The target is the protein GrpE from Actinomycetes, possibly just one domain of it: MADLDNLRKRYARELDRERTTERSRVAGAWLPIVDNLERAISHAGDQSDAVLDGLRGILEQALQVLEQFGYPRDAQAGVPFDPERHEVVGVVDQPDTTPGTVVEVVRPGYGDGSRQLRPAAVVVSRRGE

The starting nanobody, numbered sequentially along its chain, is: QVQLVESGGGVVQTGDSLMLSCTVSGHTFRTYNLGWFRQTPRKQREFVAAIENIGGKAIYGNSVKGRFTVSRDNAKNMVYLRMNSLKPEDTAVYFCAVAPPGVGLSLRPENYAYWGQGTQVTVSS

Here is the predicted structure of the unmutated complex.
């Protein structure tokens, strides 16, 4: 009786891990498409356009889908560096900032730290004098 | 081709509240992240707050967190900075700015492409 319960609990955990792994693999395959959409909207210039407004709506829907699956967009600066959320791509002197603060997000991340599809690429402050 | 105009500055007392506005002319408002910076005559521009064009997420400088709130109104092409519990050290010229498309939020002034002329806020003791 106790061995059967332990086996059932183990299978439930294994299924949950497999579901999470496949979910992140599929979601991760969409990230280059989301990045390209965001880039295209950024490069469309400074003109208002009904097509661009439609593309912004599509981007917002894609981001909401990612969030619903547990991968919210992370483009937040002004927070302490967190290796579960961030990848350092640069270090700068920023004297009015606590050392180890994210001062710039170069590329958005997706995830909440516990389930990280992709870390945000960030520039962090170091101790300046 | 982007013009930013700040308004709402003035002289207030310690503990007062004040709301700054920034009107962003033209069509880039919805495309750009928006930031607020401040400067005193002897210091570099200090980051105050920023708000993302996507999702409306906001960040704040450590010296103003909990006291200031940034918001945006996409219908009016305006961004606001509500400043509560003002202190003499908040005295500065306040600037709004927009960051280039396709980047995340930044605390660094050099990552902002267009700047307003500034509005003076003076907090008396």
């Amino acid at each position: 009786m106790a061995d059967l319960d332990n086996l059932r609990k183990r299978y439930a955990r294994e299924l949950d891990r497999e579901r999470t792994t496949e979910r992140s693999r599929v979601a991760g395959a969409w990230l280059p498409i989301v990045d390209n959409l965001e880039r295209a909207i950024s490069h469309a210039g400074d003109q208002s356009d009904a097509v661009l407004d439609g593309l912004r709506g599509i981007l917002e829907q894609a981001l909401q889908v990612l969030e619903q699956f547990g991968y919210p967009r992370d483009a937040q600066a002004g927070v302490p560096f967190d290796p579960e959320r961030h990848e350092v791509v640069g270090v700068v002197d920023q004297p009015d900032t606590t050392p180890g603060t994210v001062v710039e997000v170069v590329r958005p991340g997706y995830g909440d730290g516990s389930r990280q599809l992709r870390p945000a690429a960030v520039v962090v402050s170091r101790r300046g004098e | 081709q982007v013009q930013l105009v700040e308004s709402g500055g003035g002289v207030v007392q310690t503990g007062d509240s004040l709301m700054l506005s920034c009107t962003v002319s033209g069509h880039t408002f919805r495309t750009y992240n928006l930031g607020w910076f401040r400067q005193t005559p002897r210091k570099q521009r200090e980051f105050v707050a920023a708000i993302e064009n996507i999702g409306g997420k906001a960040i704040y400088g450590n010296s103003v967190k909990g006291r200031f709130t940034v918001s945006r109104d996409n219908a009016k092409n305006m961004v606001y900075l509500r400043m509560n519990s003002l202190k003499p050290e908040d005295t500065a010229v306040y600037f709004c700015a927009v960051a280039p498309p396709g980047v995340g939020l930044s605390l660094r002034p050099e990552n902002y492409a267009y700047w307003g002329q500034g509005t003076q806020v003076t907090v008396s003791s």

Every structure and every effect on binding described here is predicted by computation, not measured.

What happens with G104F+L107P in the nanobody's CDR3 loop? Gly104 and Leu107 form backbone hydrogen bonds with a target strand, at Val105 and Val103 respectively, and the leucine rests against target Ala77, Gly78 and Val103. The design ranks far below the start. It has no reliable docked structure, so contacts cannot apportion the blame.

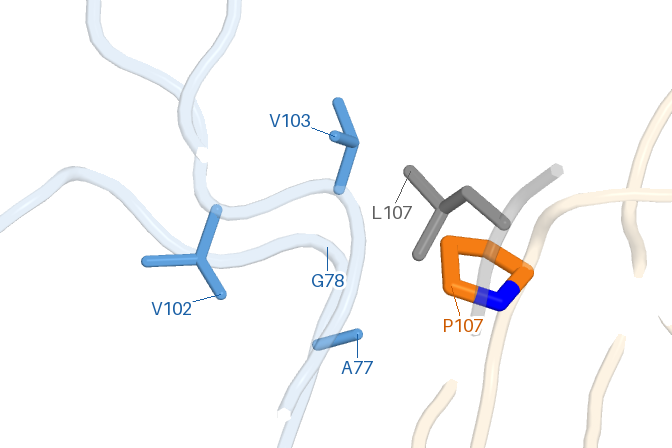
L107P beside target Ala77, Gly78 and Val103, with the old side chain gray, the new one orange and target residues blue. These views use one predicted model apiece and draw its polar contacts as dashes; some don't hold up in repeat predictions, and the text doesn't count them.

How does S106H fare? In CDR3, Ser106 hydrogen-bonds to the backbone of target Val103 and touches target Glu104. The design is expected to be a weaker binder. Its placement is uncertain, but a histidine ring probably cannot reproduce the small hydroxyl's bond.

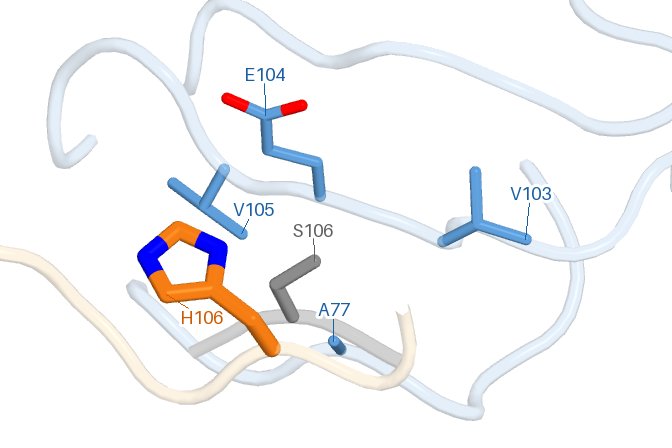
S106H with target Val103, Glu104 and Val105.

What about A58K+L107S? Ala58 in CDR2 only grazes target Gln76, while Leu107 covers the target's Ala77, Gly78 and Val103 patch. This pair ranks far lower, with no dependable binding geometry. Serine would give up nonpolar contact, though the lysine may also contribute.

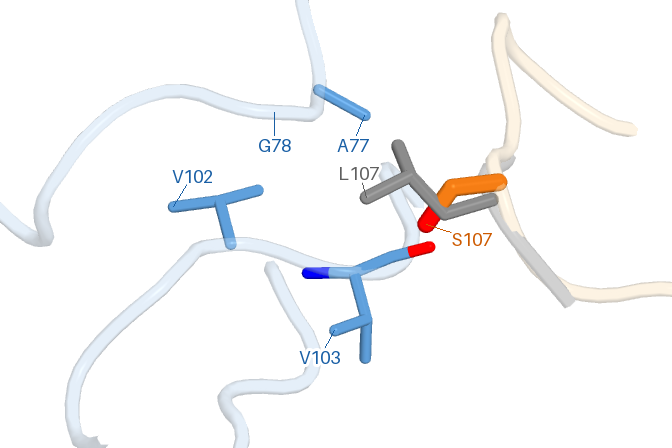
L107S laid onto the earlier design's pose, near target Ala77, Gly78 and Val103.

What does L107P do alone? It replaces the leucine that both touches target Val103 and pairs with its backbone. A much weaker binder is expected, and no clear complex emerges. Proline lacks a backbone NH and bends the chain, which likely breaks the strand pairing even without G104F.

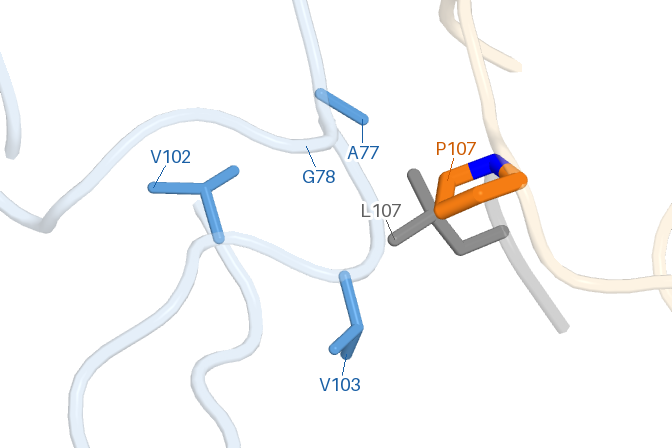
L107P with target Ala77, Gly78, Val102 and Val103.

Where does R30K+L107V land? Arg30 in CDR1 sits near the like-charged target Arg56, and Leu107 lies on its nonpolar patch. The design ranks about level with the start, which remains the running best.

Lys30 forms a salt bridge with target Asp53, and its backbone bonds to target Arg56. Val107 loses target Gly78 but retains the other packing and the backbone pairing, while binder Arg108 gains a hydrogen bond to target Gln94. A smaller aliphatic residue seems tolerable, at least alongside R30K.

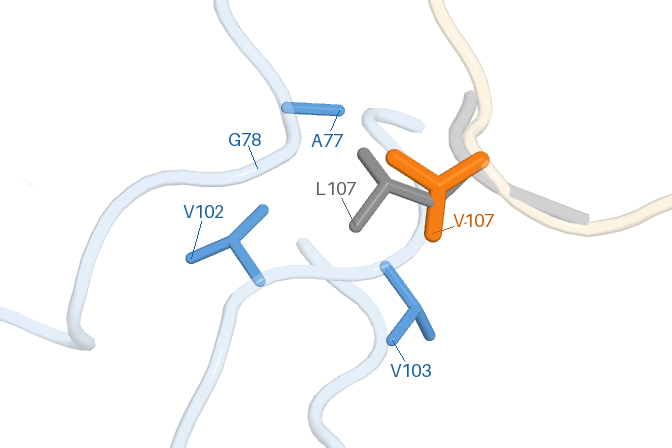
L107V with target Ala77, Gly78 and Val103.

What comes of two aromatics, I59Y+L107W? Ile59 in CDR2 touches target Gln76 and Ala77, next to the patch under binder Leu107. The design ranks lower. Without a trustworthy structure, crowding around target Ala77 is only a guess.

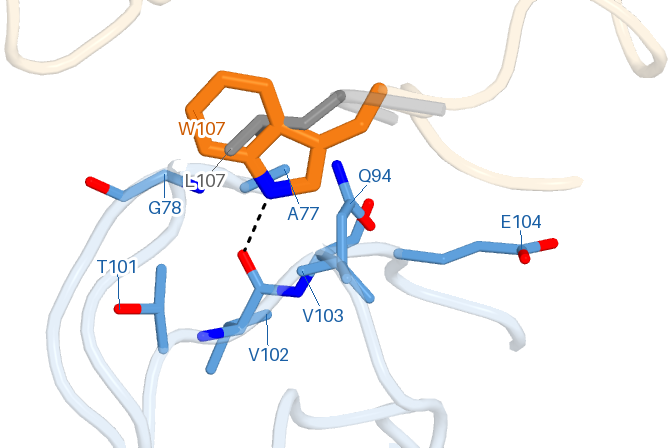
L107W among target Ala77, Gly78, Gln94 and Val103.

How does CDR3 take G102A+R108G? The backbone of Gly102 hydrogen-bonds to target Ser42, while Arg108 lies against target Val92 and Val103 and forms a salt bridge with target Glu104. The expected result is a weaker binder, with no settled position on the target. Losing arginine's charge and packing is a plausible cause, but neither mutation is tested alone.

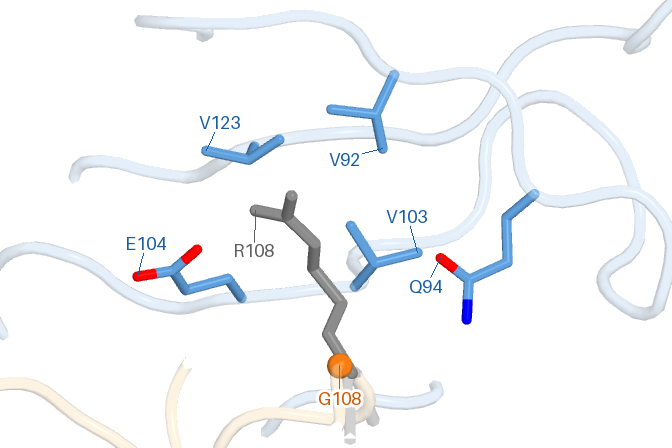
R108G with target Val92, Val103 and Glu104.

And L107W by itself? A large double ring replaces the leucine lying against target Ala77, Gly78 and Val103. It ranks far lower and yields no reliable complex, suggesting that tryptophan is too bulky here. The drop is milder when I59Y accompanies it, for reasons the contacts do not reveal.

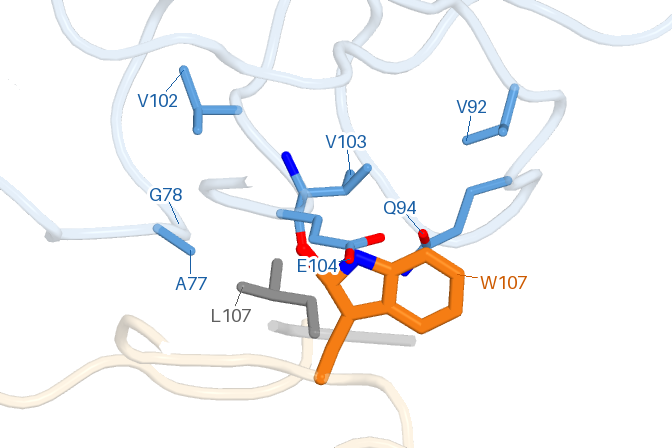
L107W among target Ala77, Gly78, Val92 and Val103.

What does L105Q change? Leu105 in CDR3 meets the target only through a backbone hydrogen bond with Val105. This design is expected to be a much stronger binder, and it becomes the running best.

Gln105 keeps that bond and adds another between its backbone and that of target Ala75. It also touches target Gln76 and Ala77, hydrogen-bonding to the latter's backbone. The likely lesson is that an amide can satisfy the exposed backbone of a loop, which leucine's side chain cannot.

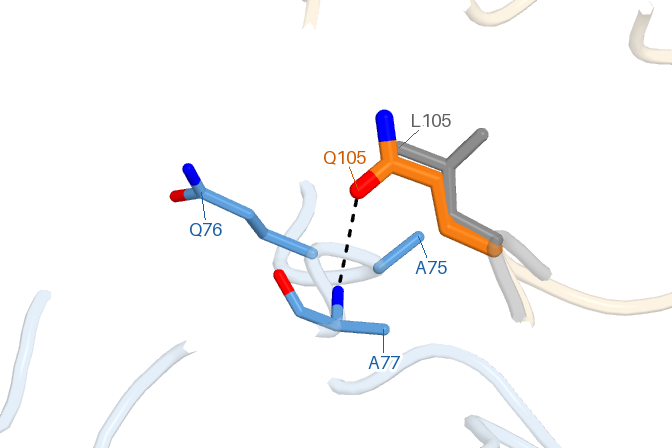
L105Q with target Ala75, Gln76 and Ala77.

With Gln105 carried forward, what follows from S106W+N111K? Ser106 bonds to the backbone of target Val103, and Asn111, also in CDR3, bonds to target Glu104. The design ranks far below the running best.

Both new residues touch Glu104, and Lys111 forms a salt bridge with it. However, the serine's hydrogen bond is gone, and binder Gln105 loses contact with target Gln76. Taken with S106H, this suggests that position 106 needs its small hydroxyl, although the lysine could share responsibility.

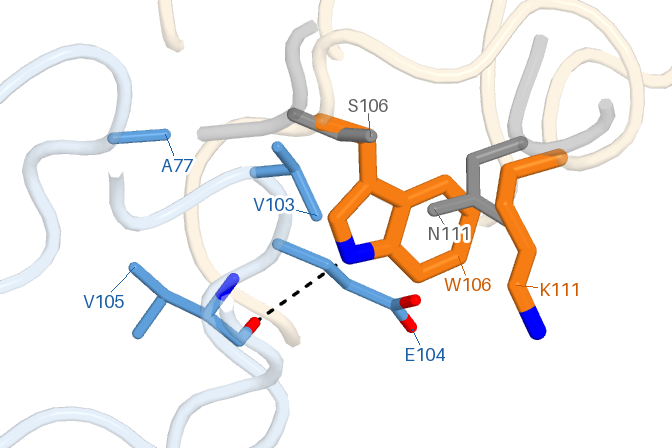
S106W+N111K near target Val103, Glu104 and Val105.

What if CDR2 gains a side chain through G55L? Gly55 has no consistent contact with the target. The ranking hardly moves, and the running best stands. Leu55 reaches target Leu63 and Arg73, and binder Arg30 meets target Asp49, but binder Gly102 loses its bond to target Ser42. The gains and the loss may cancel.

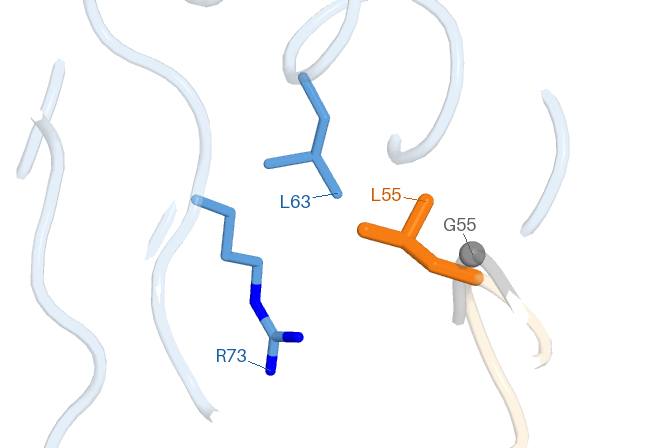
G55L with target Leu63 and Arg73.

How does I59L+P101D compare? Ile59 touches target Gln76 and Ala77, and Pro101 in CDR3 rests on Ser42 in a target helix. Predicted binding is about the same, so neither mutation is kept.

Leu59 holds only Ala77, while Asp101 hydrogen-bonds to target His43. The binder's Val103 gains contacts with target Glu38, Arg73 and Pro108, but its Gly102 and Gly104 lose their backbone bonds and its Leu107 leaves Ala77. CDR3 seems to trade one set of contacts for another.

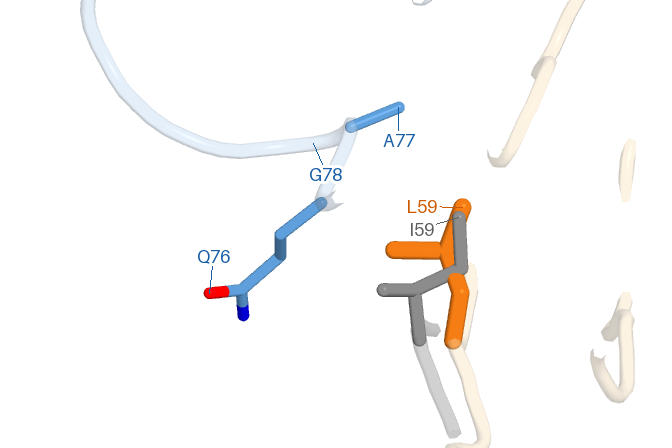
I59L with target Gln76, Ala77 and Gly78.

What about replacing two glycines with G55L+G104I? Gly55 has no regular partner, and Gly104 offers only its backbone bond to target Val105. The design ranks higher and becomes the running best, carrying both mutations along with L105Q.

Leu55 again meets target Leu63 and Arg73, and Ile104 nestles against target Val105, Arg107 and Pro108. Among other shifts, binder Thr31 gains contact with target Gly45, while the bonds to target Ser42 and Ala75 disappear. Since G55L alone changes little, isoleucine's packing probably drives the gain, perhaps in concert with the leucine.

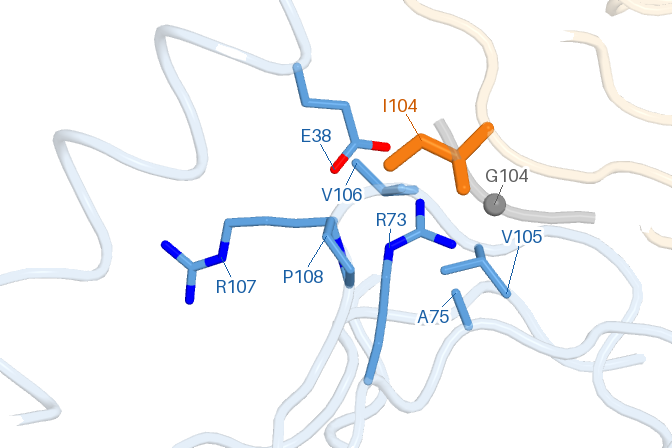
G104I among target Val105, Val106, Arg107 and Pro108.

What does T31S+Y32R do in CDR1? Thr31 touches target Ser42, Gly45 and Leu52, whereas Tyr32 has no lasting contact. The design ranks about the same and is set aside.

Ser31 keeps only Ser42, which Arg32 merely brushes. The backbones of binder Asn53 and Gly102 gain bonds to target Arg56 and Ser42, possibly offset by reduced packing at binder Leu55, Ile104 and Arg108.

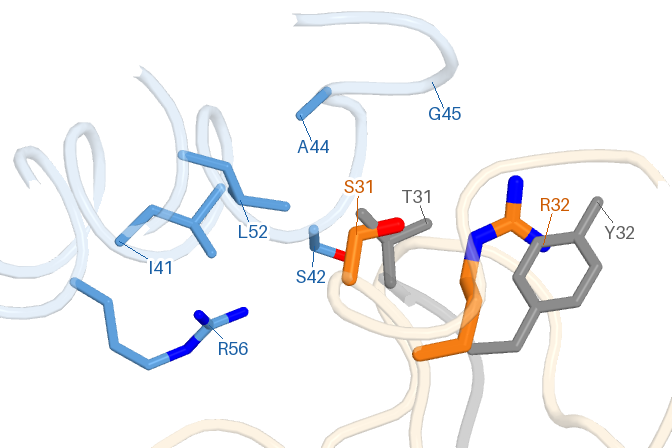
T31S+Y32R near target Ser42, Gly45, Leu52 and Arg56.

And what of T31S+N111S? Thr31 again starts against target Ser42, Gly45 and Leu52, and Asn111 hydrogen-bonds to target Glu104. This design is expected to be a stronger binder and takes over as the running best.

Ser31 touches Ser42 and bonds to the backbone of target Ile41, while Ser111 preserves the bond to Glu104. Binder Asn53 and Ile54 gain contacts with target Arg56 and Arg73, and a few other contacts come and go. The small hydroxyls may fit more closely, but neither mutation can be credited alone.

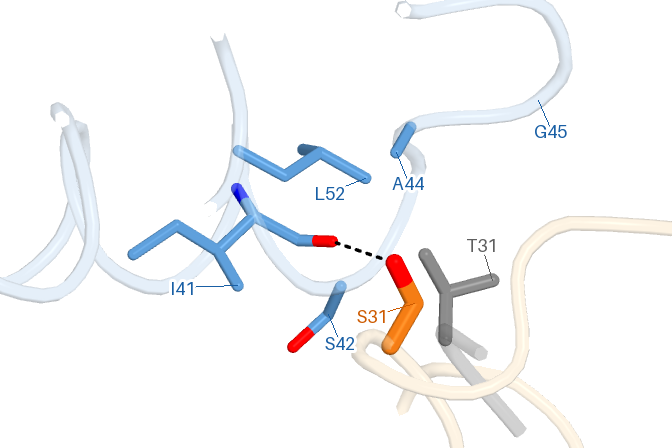
T31S with target Ile41, Ser42, Gly45 and Leu52.

The best design overall is T31S+G55L+G104I+L105Q+N111S, which ranks far above the start and has a confidently predicted interface. Its sequence is: QVQLVESGGGVVQTGDSLMLSCTVSGHTFRSYNLGWFRQTPRKQREFVAAIENILGKAIYGNSVKGRFTVSRDNAKNMVYLRMNSLKPEDTAVYFCAVAPPGVIQSLRPESYAYWGQGTQVTVSS

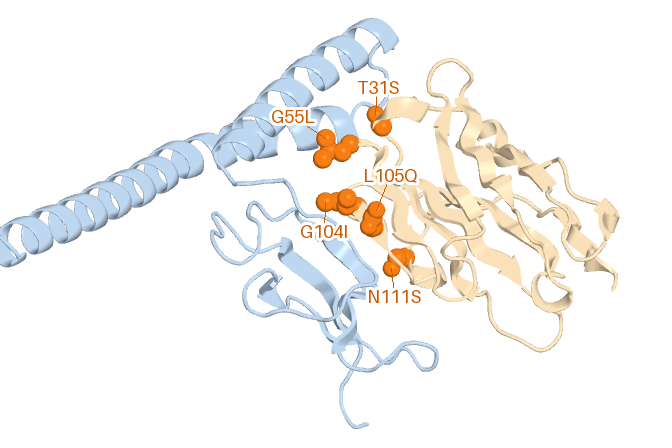
The whole final complex, with the target pale blue, the binder pale orange and the side chains that differ from the start as orange spheres.

For this target, the predictions favor a CDR3 that pairs its backbone with the target strand from Val103 to Val105. Along that loop they favor a branched nonpolar side chain at 104, a glutamine at 105 that reaches the backbone of target Ala77, a small hydroxyl at 106 and a medium aliphatic residue at 107. Binder Arg108 and Ser111 supply a positive charge and a hydrogen bond for target Glu104.

The other loops add support, though the evidence for each position is thinner. In the best design, binder Arg30 pairs with target Asp49 and Asp53, binder Glu52 pairs with target Arg73, binder Ser31 bonds to helix backbone, and binder Ile54 and Leu55 cover target Leu59 and Leu63.

The predictions argue most clearly against proline or tryptophan at binder position 107 and histidine at 106. Serine at 107, tryptophan at 106 and glycine at 108 also look risky, although each appears only alongside another mutation.